# A helical minibinder against a TusA family sulfurtransferase

The target was a TusA family sulfurtransferase from a Clostridia bacterium. Its site comprised a loop from Gly10 to Pro14, the following helical stretch from Val15 to Glu22, and the helical residues Arg41, Arg44, Asn45 and Trp49. The binder was a helical protein of 92 residues. All structures and binding effects described here were computed, not measured.

Target sequence: MANYYLDLTGFVCPVPLIRTKEKIKELADGDILSIKTEHPRAVRNIMDWAYHEGYSFDVDDEENGVWFITLRKGQEEPDESR

Starting binder sequence: SPKYRVKLSEEQMNVLIALLFALGGIDLDTAEEMLREGEADISPEDAERIFETGPEAMPEIVKDMSEEDREEQYRTFNELVEAIREAIEAAQ

Predicted starting complex, target first:
Amino acid sequence: MANYYLDLTGFVCPVPLIRTKEKIKELADGDILSIKTEHPRAVRNIMDWAYHEGYSFDVDDEENGVWFITLRKGQEEPDESR
Amino acid sequence: SPKYRVKLSEEQMNVLIALLFALGGIDLDTAEEMLREGEADISPEDAERIFETGPEAMPEIVKDMSEEDREEQYRTFNELVEAIREAIEAAQ
């Protein structure tokens, strides 16, 4: 598991989502990507995409409109032997 | 080689960057520089890609957005196209 960081402040829709998607392709399953952005719309777009991909994510609300998102690439494989 | 220098709003620049990522024409260092300058040097090849293939790339770019956000992005795309056309016209 490796940790990666993107500072996407200064970019607006649609770049934060697109940049996040491109970065995640370089990561291995289980890697962590942390993202800083200034736009709640970008946060929503990233969250919706991550949800549909099945990635785990967490969003912190920061003062002055700066948001911090943490994603984990891939899904934890449940034990489906049952 | 000759390029068209286009002054773009922040929103137009970000749509341009997203399109160039989708169409395979840009690296991240170049994207950051474009954003800092607020102007883009667009090759004739990239202009053609944006005009002819950009409309086909936009659905994927906006698919995870709300309807309101998608509509805003398409409006911004149309403004971007117009800005590039105006720059080409001015260069003649």
């Amino acid at each position: 598991m490796a940790n990666y960081y993107l500072d996407l402040t200064g970019f607006v829709c649609p770049v934060p989502l697109i940049r996040t998607k491109e970065k995640i392709k370089e990561l291995a399953d289980g890697d962590i990507l942390s993202i800083k952005t200034e736009h709640p719309r970008a946060v929503r777009n990233i969250m919706d995409w991550a949800y549909h991909e099945g990635y785990s994510f967490d969003v912190d609300d920061e003062e002055n409109g700066v948001w911090f998102i943490t994603l984990r690439k891939g899904q934890e494989e449940p034990d489906e032997s049952r | 080689s000759p390029k068209y220098r286009v002054k773009l709003s922040e929103e137009q620049m970000n749509v341009l960057i997203a399109l160039l990522f989708a169409l395979g024409g840009i690296d991240l260092d170049t994207a950051e520089e474009m954003l800092r300058e607020g102007e883009a040097d667009i090759s004739p090849e990239d202009a053609e890609r944006i005009f002819e293939t950009g409309p086909e790339a936009m659905p994927e770019i906006v698919k995870d957005m709300s309807e309101e956000d998608r509509e805003e992005q398409y409006r911004t795309f149309n403004e971007l196209v117009e800005a590039i056309r105006e720059a080409i016209e001015a260069a003649q």

Each design was made by mutating the best design so far and was judged against it.

## The first helix and the flanks of the site

The binder carrying glutamate 10 to arginine and alanine 22 to lysine was predicted to gain affinity. Arg10 rested against the target's Val12, as the glutamate had, while Lys22 formed a salt bridge with the target's Glu22, where alanine had made no lasting contact. The binder's Met65 lost touch with the target's Cys13. The new charge pair may have helped, but neither mutation was tested alone. Both were carried forward.

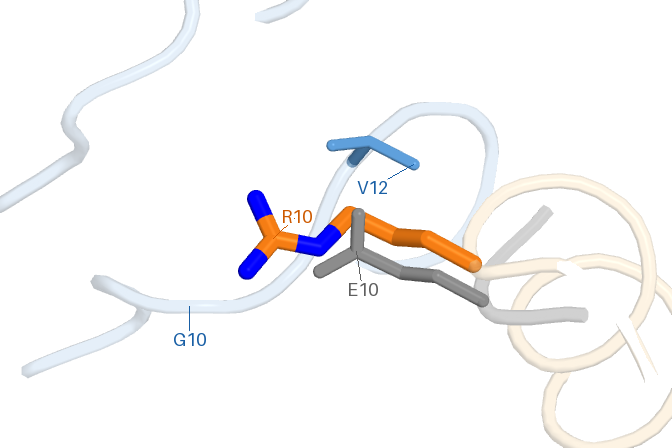
Glutamate 10 to arginine beside the target's Gly10 and Val12, with the old side chain in gray, the new one in orange and target residues in blue. Only one of the repeated predictions is pictured each time, with dashes for its possible hydrogen bonds; the text goes by what most predictions agree on, which may be fewer bonds.

Together, valine 15 to glutamate, glutamate 60 to arginine and glutamate 72 to asparagine greatly weakened predicted binding. No reliable complex emerged. Previously, the binder's Val15 had grazed the target's Pro14, Glu60 had grazed its Lys21, and Glu72 had paired with its Arg41. A charge beside proline, repulsion from lysine and a lost salt bridge were all possible costs. The design was discarded.

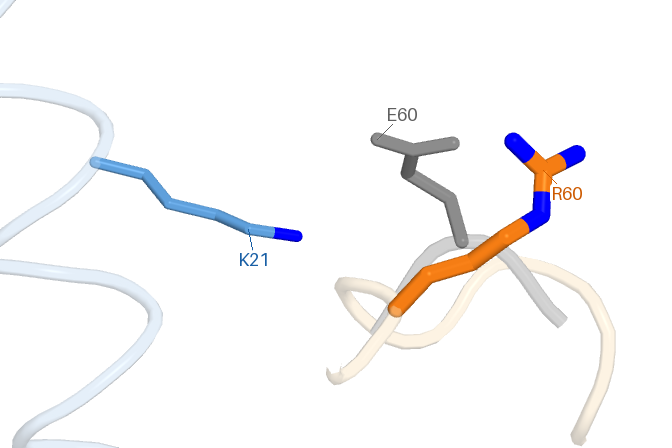
Glutamate 60 to arginine, overlaid on the earlier pose, near the target's Lys21.

When phenylalanine 21 to asparagine was introduced, the computed verdict was weaker binding. The binder's ring had lain against the target's Arg19, whereas asparagine made hydrogen bonds to Arg19 and Glu22. The binder's Lys63 also came close to the like-charged Lys21 of the target. The new hydrogen bonds apparently did not offset these changes, and phenylalanine stayed.

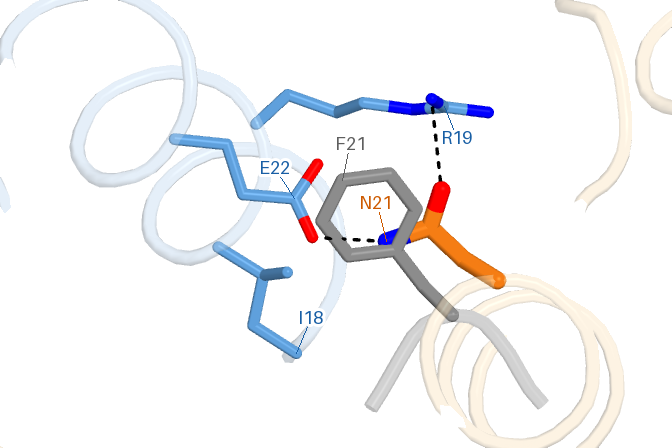
Phenylalanine 21 to asparagine, with the target's Ile18, Arg19 and Glu22.

## Around the target's loop

Leucine 35 to threonine gave a binder predicted to be tighter than the best design so far. Leucine had packed against the target's Gly10 and Phe11, which threonine only brushed, and the binder's Phe21 lost its contact with the target's Arg19. A small polar residue might suit exposed loop backbone, but these contacts did not explain the gain. Thr35 was retained.

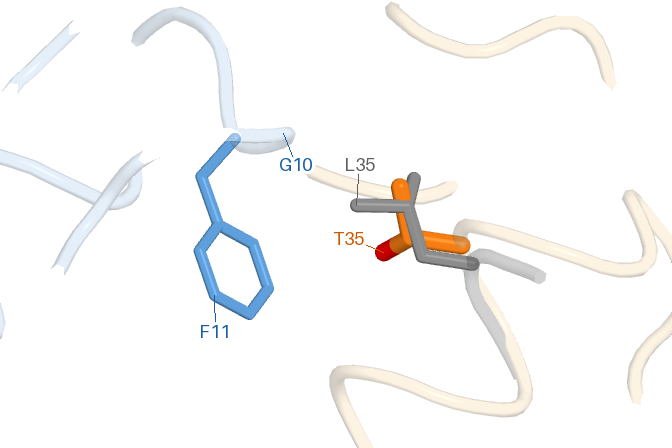
Leucine 35 to threonine beside the target's Gly10 and Phe11.

With valine 15 to isoleucine in place, the binder appeared in the model to roughly match the best design so far. The longer side chain settled against the target's Pro14, which the binder's Gln73 no longer contacted. The binder's Leu28 reached the target's Ile18, and its Asp29 and Glu32 paired with the target's Arg19. These added contacts brought no clear advantage, so valine remained.

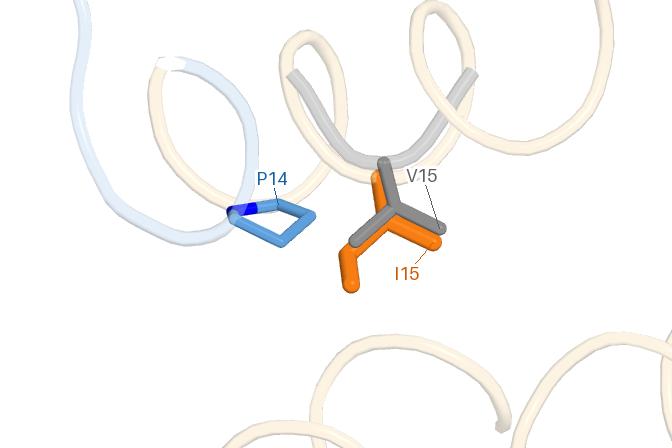
Valine 15 to isoleucine beside the target's Pro14.

The alanine 18 to lysine variant was predicted to lose much of its affinity. The binder's alanine had sat against the target's Pro14, and with lysine no dependable binding arrangement was found. A long, charged side chain probably could not fit this close, nonpolar spot. Alanine was kept.

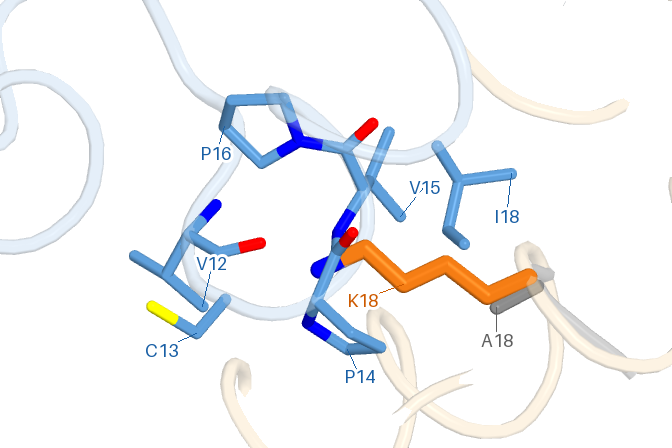
Alanine 18 to lysine, overlaid on the earlier pose, near the target's Pro14, Val15 and Ile18.

## The Arg19 face and its surroundings

Combining leucine 28 to glutamate, alanine 31 to glutamine and aspartate 64 to isoleucine severely weakened computed binding. The binder's Leu28 had lain against the target's Arg19, and Ala31 had lightly touched its Phe11. Asp64 had paired with the target's Lys21 while resting on its Trp49. The variant could not be placed reliably and was dropped. Lost packing, crowding or the missing salt bridge could each have contributed.

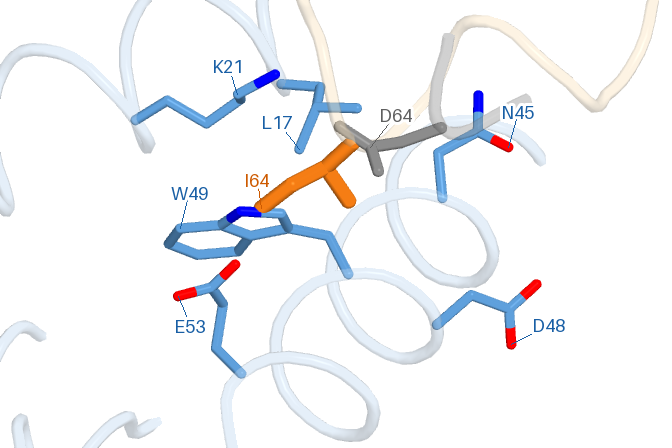
Aspartate 64 to isoleucine, overlaid on the earlier pose, near the target's Leu17, Lys21 and Trp49.

When leucine 28 to tryptophan was introduced, the prediction was for improved binding. Both side chains lay against the target's Arg19, so the gain came without a new partner. The broad indole ring may have covered the arginine better, as aromatic faces often do with its flat, charged end. Trp28 was carried forward.

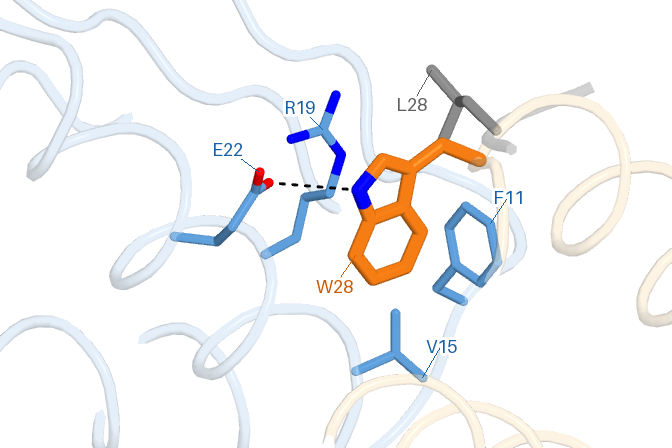
Leucine 28 to tryptophan, with the target's Phe11, Val15, Arg19 and Glu22.

Glutamate 11 to leucine, asparagine 14 to tryptophan and alanine 31 to phenylalanine gave a binder predicted to be far looser, with no trustworthy complex. The binder's Asn14 had nestled among the target's Phe11, Val12 and Val15 and made a hydrogen bond to the Val12 backbone. The binder's Ala31 had rested on Phe11, and its Glu11 had skimmed the target's Val12 and Cys13. Large rings plausibly overcrowded the loop, although no single mutation could be blamed. None was kept.

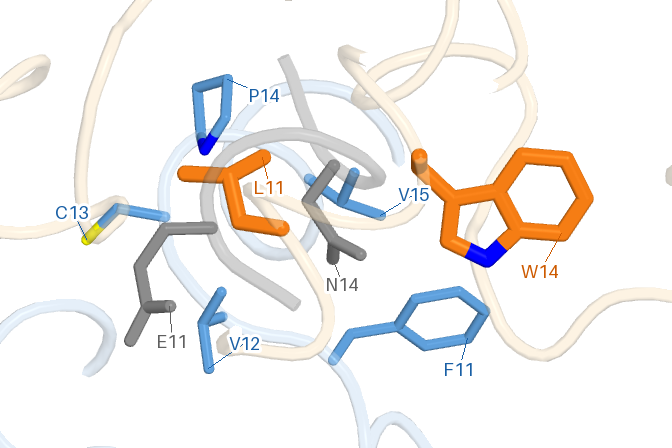
Asparagine 14 to tryptophan and glutamate 11 to leucine, overlaid on the earlier pose, along the target's loop from Phe11 to Val15.

With isoleucine 17 to tyrosine, phenylalanine 21 to isoleucine and tryptophan 28 to glutamate in place, the binder was expected to underperform the best design so far. Tyr17 kept isoleucine's contact with the target's Val15, added Phe11 and Arg19, and made a hydrogen bond to the latter. Ile21 kept the target's Ile18 but lost its Glu22, and Glu28 gave up the contact with Arg19. The binder's Ala18 regained the target's Pro14, and its Lys22 regained Glu22. Losing the aromatic rings may have outweighed these additions, and the design was set aside.

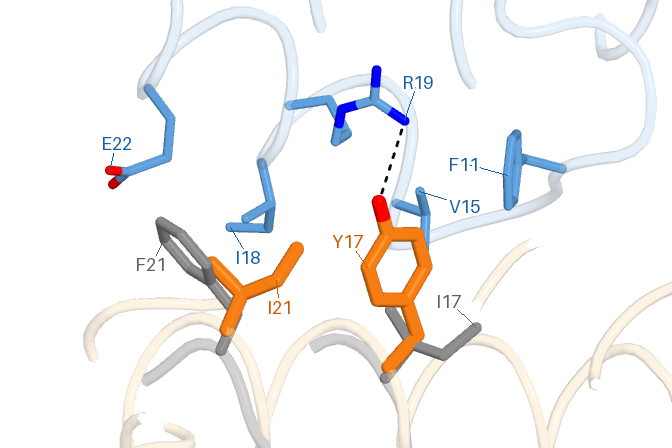
Isoleucine 17 to tyrosine and phenylalanine 21 to isoleucine, with the target's Phe11, Val15, Ile18, Arg19 and Glu22.

## The binder's loop and the target's charged rim

The methionine 65 to phenylalanine variant was predicted to gain affinity. Methionine had contacted the target's Pro14, and the ring extended this contact to Leu17 and Asn45, probably filling the space between them better. Elsewhere, the binder's Thr35 formed a hydrogen bond to the backbone of the target's Gly10, while its Phe21 lost the target's Ile18 and Glu22. Phe65 was adopted.

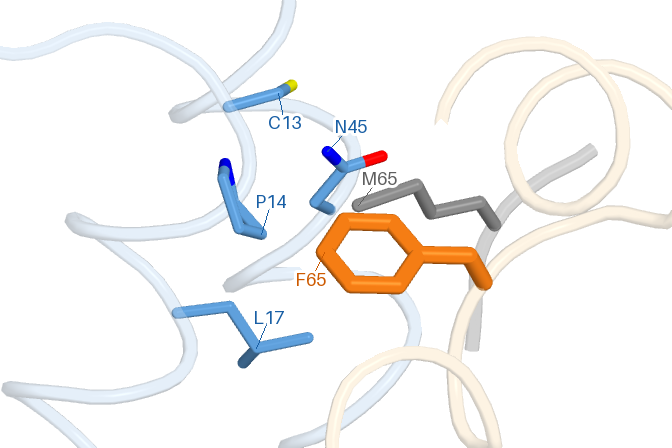
Methionine 65 to phenylalanine among the target's Cys13, Pro14, Leu17 and Asn45.

Phenylalanine 21 to arginine, glycine 24 to serine and lysine 63 to glutamate together improved modelled binding. The binder's Phe21 had by then no stable partner, whereas Arg21 paired with the target's Glu22. Glu63 replaced a like-charge approach to the target's Lys21 with a salt bridge, and the binder's Glu32 paired with the target's Arg19. Position 24 made no lasting contact before or after. Better charge matching was the likely cause, though the contributions were not separated. All three mutations were kept.

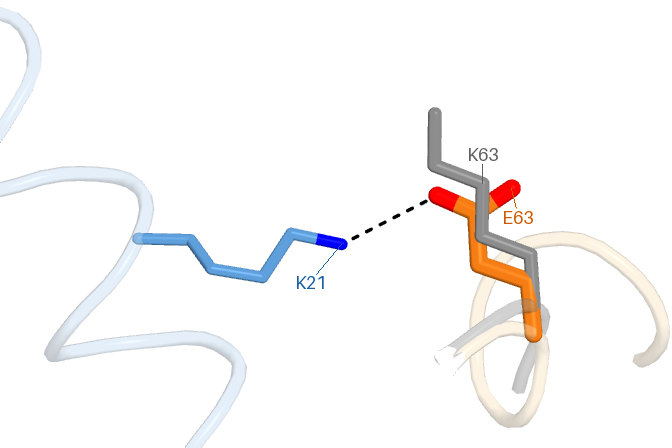
Lysine 63 to glutamate beside the target's Lys21.

When arginine 21 to methionine, glutamate 32 to serine and glutamate 63 to leucine were introduced, the computed verdict was severe impairment, and no credible complex formed. These mutations removed the charges that had paired with the target's Glu22, Arg19 and Lys21, respectively. The binder's Glu32 had also rested on the target's Phe11. The result suggested that these pairings mattered collectively, and the charged residues stayed.

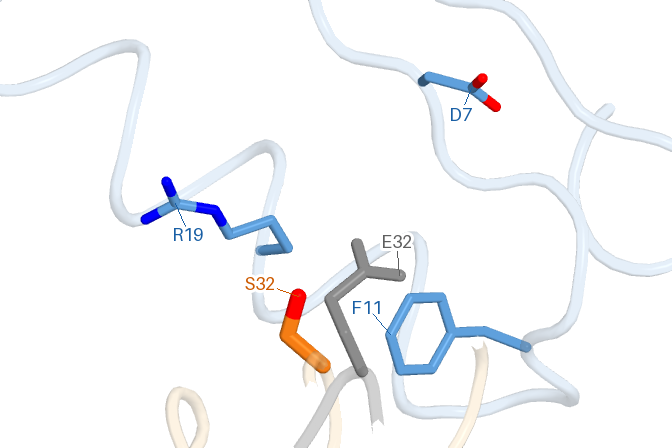
Glutamate 32 to serine, with the target's Asp7, Phe11 and Arg19.

## The Val15 surface and the Arg41 side

Asparagine 14 to aspartate, tryptophan 28 to leucine and phenylalanine 65 to methionine gave a binder expected to be far looser, without a dependable placement. Aspartate lacked the amide hydrogens with which the binder's Asn14 may have bonded to the target's Val12 backbone. The other mutations removed the rings lying against the target's Arg19 and Pro14 regions. The effects could not be separated, and the design was discarded.

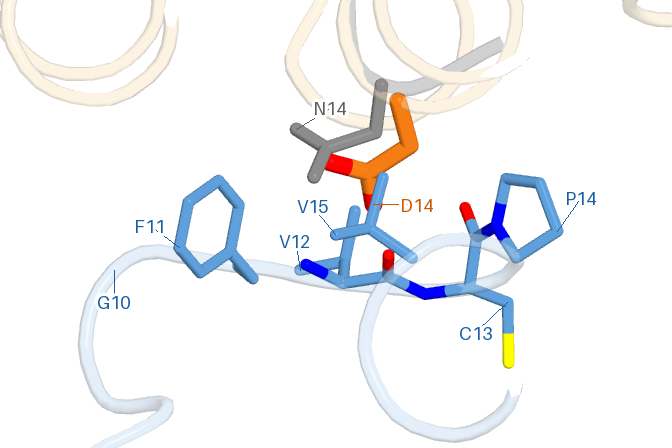
Asparagine 14 to aspartate, overlaid on the earlier pose, along the target's Gly10 to Val15.

With only tryptophan 28 to leucine in place, the binder was predicted to fall far short of the best design so far, and no reliable complex was found. The binder's Trp28 had come to span the target's Val15, Ile18, Arg19 and Glu22, with a hydrogen bond to Glu22. Leucine had been tolerated earlier, so the interface had apparently grown dependent on the indole, perhaps because the binder's neighbouring Phe21 was gone. Tryptophan remained.

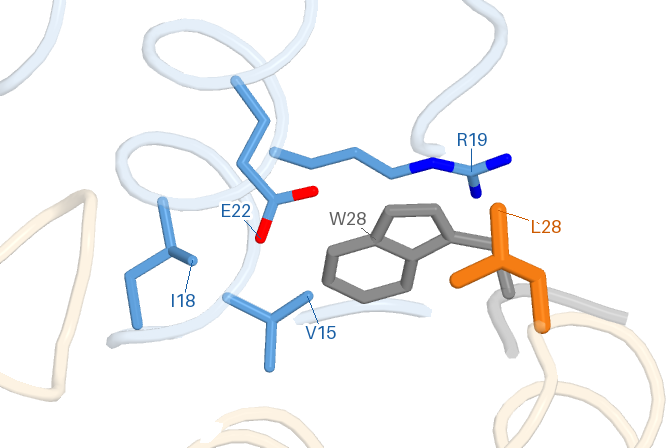
Tryptophan 28 to leucine, overlaid on the earlier pose, with the target's Val15, Ile18, Arg19 and Glu22.

The glutamate 72 to methionine variant was predicted to keep about the same affinity. The binder's salt bridge to the target's Arg41 gave way to packing against the same residue. The charge therefore seemed dispensable, perhaps because the binder's Asp69 could also pair with Arg41. Glutamate was retained.

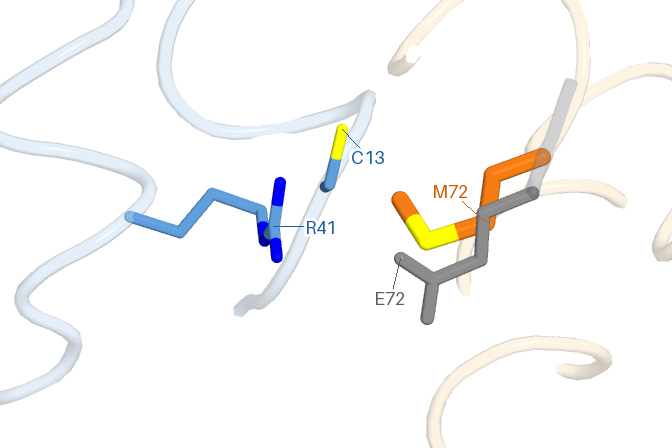
Glutamate 72 to methionine beside the target's Cys13 and Arg41.

## What the target favors

The best design overall carried Arg10, Arg21, Lys22, Ser24, Trp28, Thr35, Glu63 and Phe65. It was predicted to bind far better than the starting binder, with a confidently modelled interface.

Final binder sequence: SPKYRVKLSREQMNVLIALLRKLSGIDWDTAEEMTREGEADISPEDAERIFETGPEAMPEIVEDFSEEDREEQYRTFNELVEAIREAIEAAQ

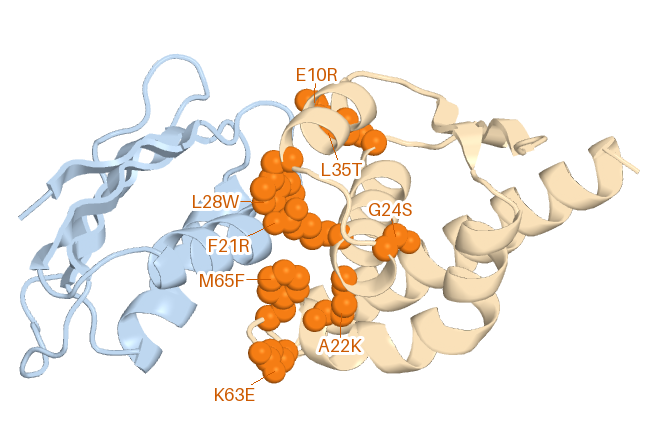
The final complex, with the target in pale blue, the binder in pale orange and side chains that differ from the start as orange spheres.

The predictions most clearly favored aromatic residues at two binder positions: tryptophan at 28, across the target's Val15 to Glu22 surface, and phenylalanine at 65, against its Pro14, Leu17 and Asn45. Beside the target's loop they favored threonine over leucine at binder position 35. They were also consistent with keeping Asn14 for its backbone hydrogen bond and a small residue at 31, though these were changed only in combinations.

Around the rim, the predictions favored complementary charges as a group. The binder's Arg21 faced the target's Glu22, its Glu32 faced Arg19, and its Glu63 and Asp64 faced Lys21. The binder's Asp69 paired with the target's Arg41 and Arg44 but was never varied. Binder position 15 accepted valine or isoleucine, and 72 accepted glutamate or methionine.

The predictions argued against lysine in place of the binder's Ala18, asparagine in place of its Phe21, bulky rings crowded against the target's loop, removing several salt bridges at once, and giving up the binder's Trp28.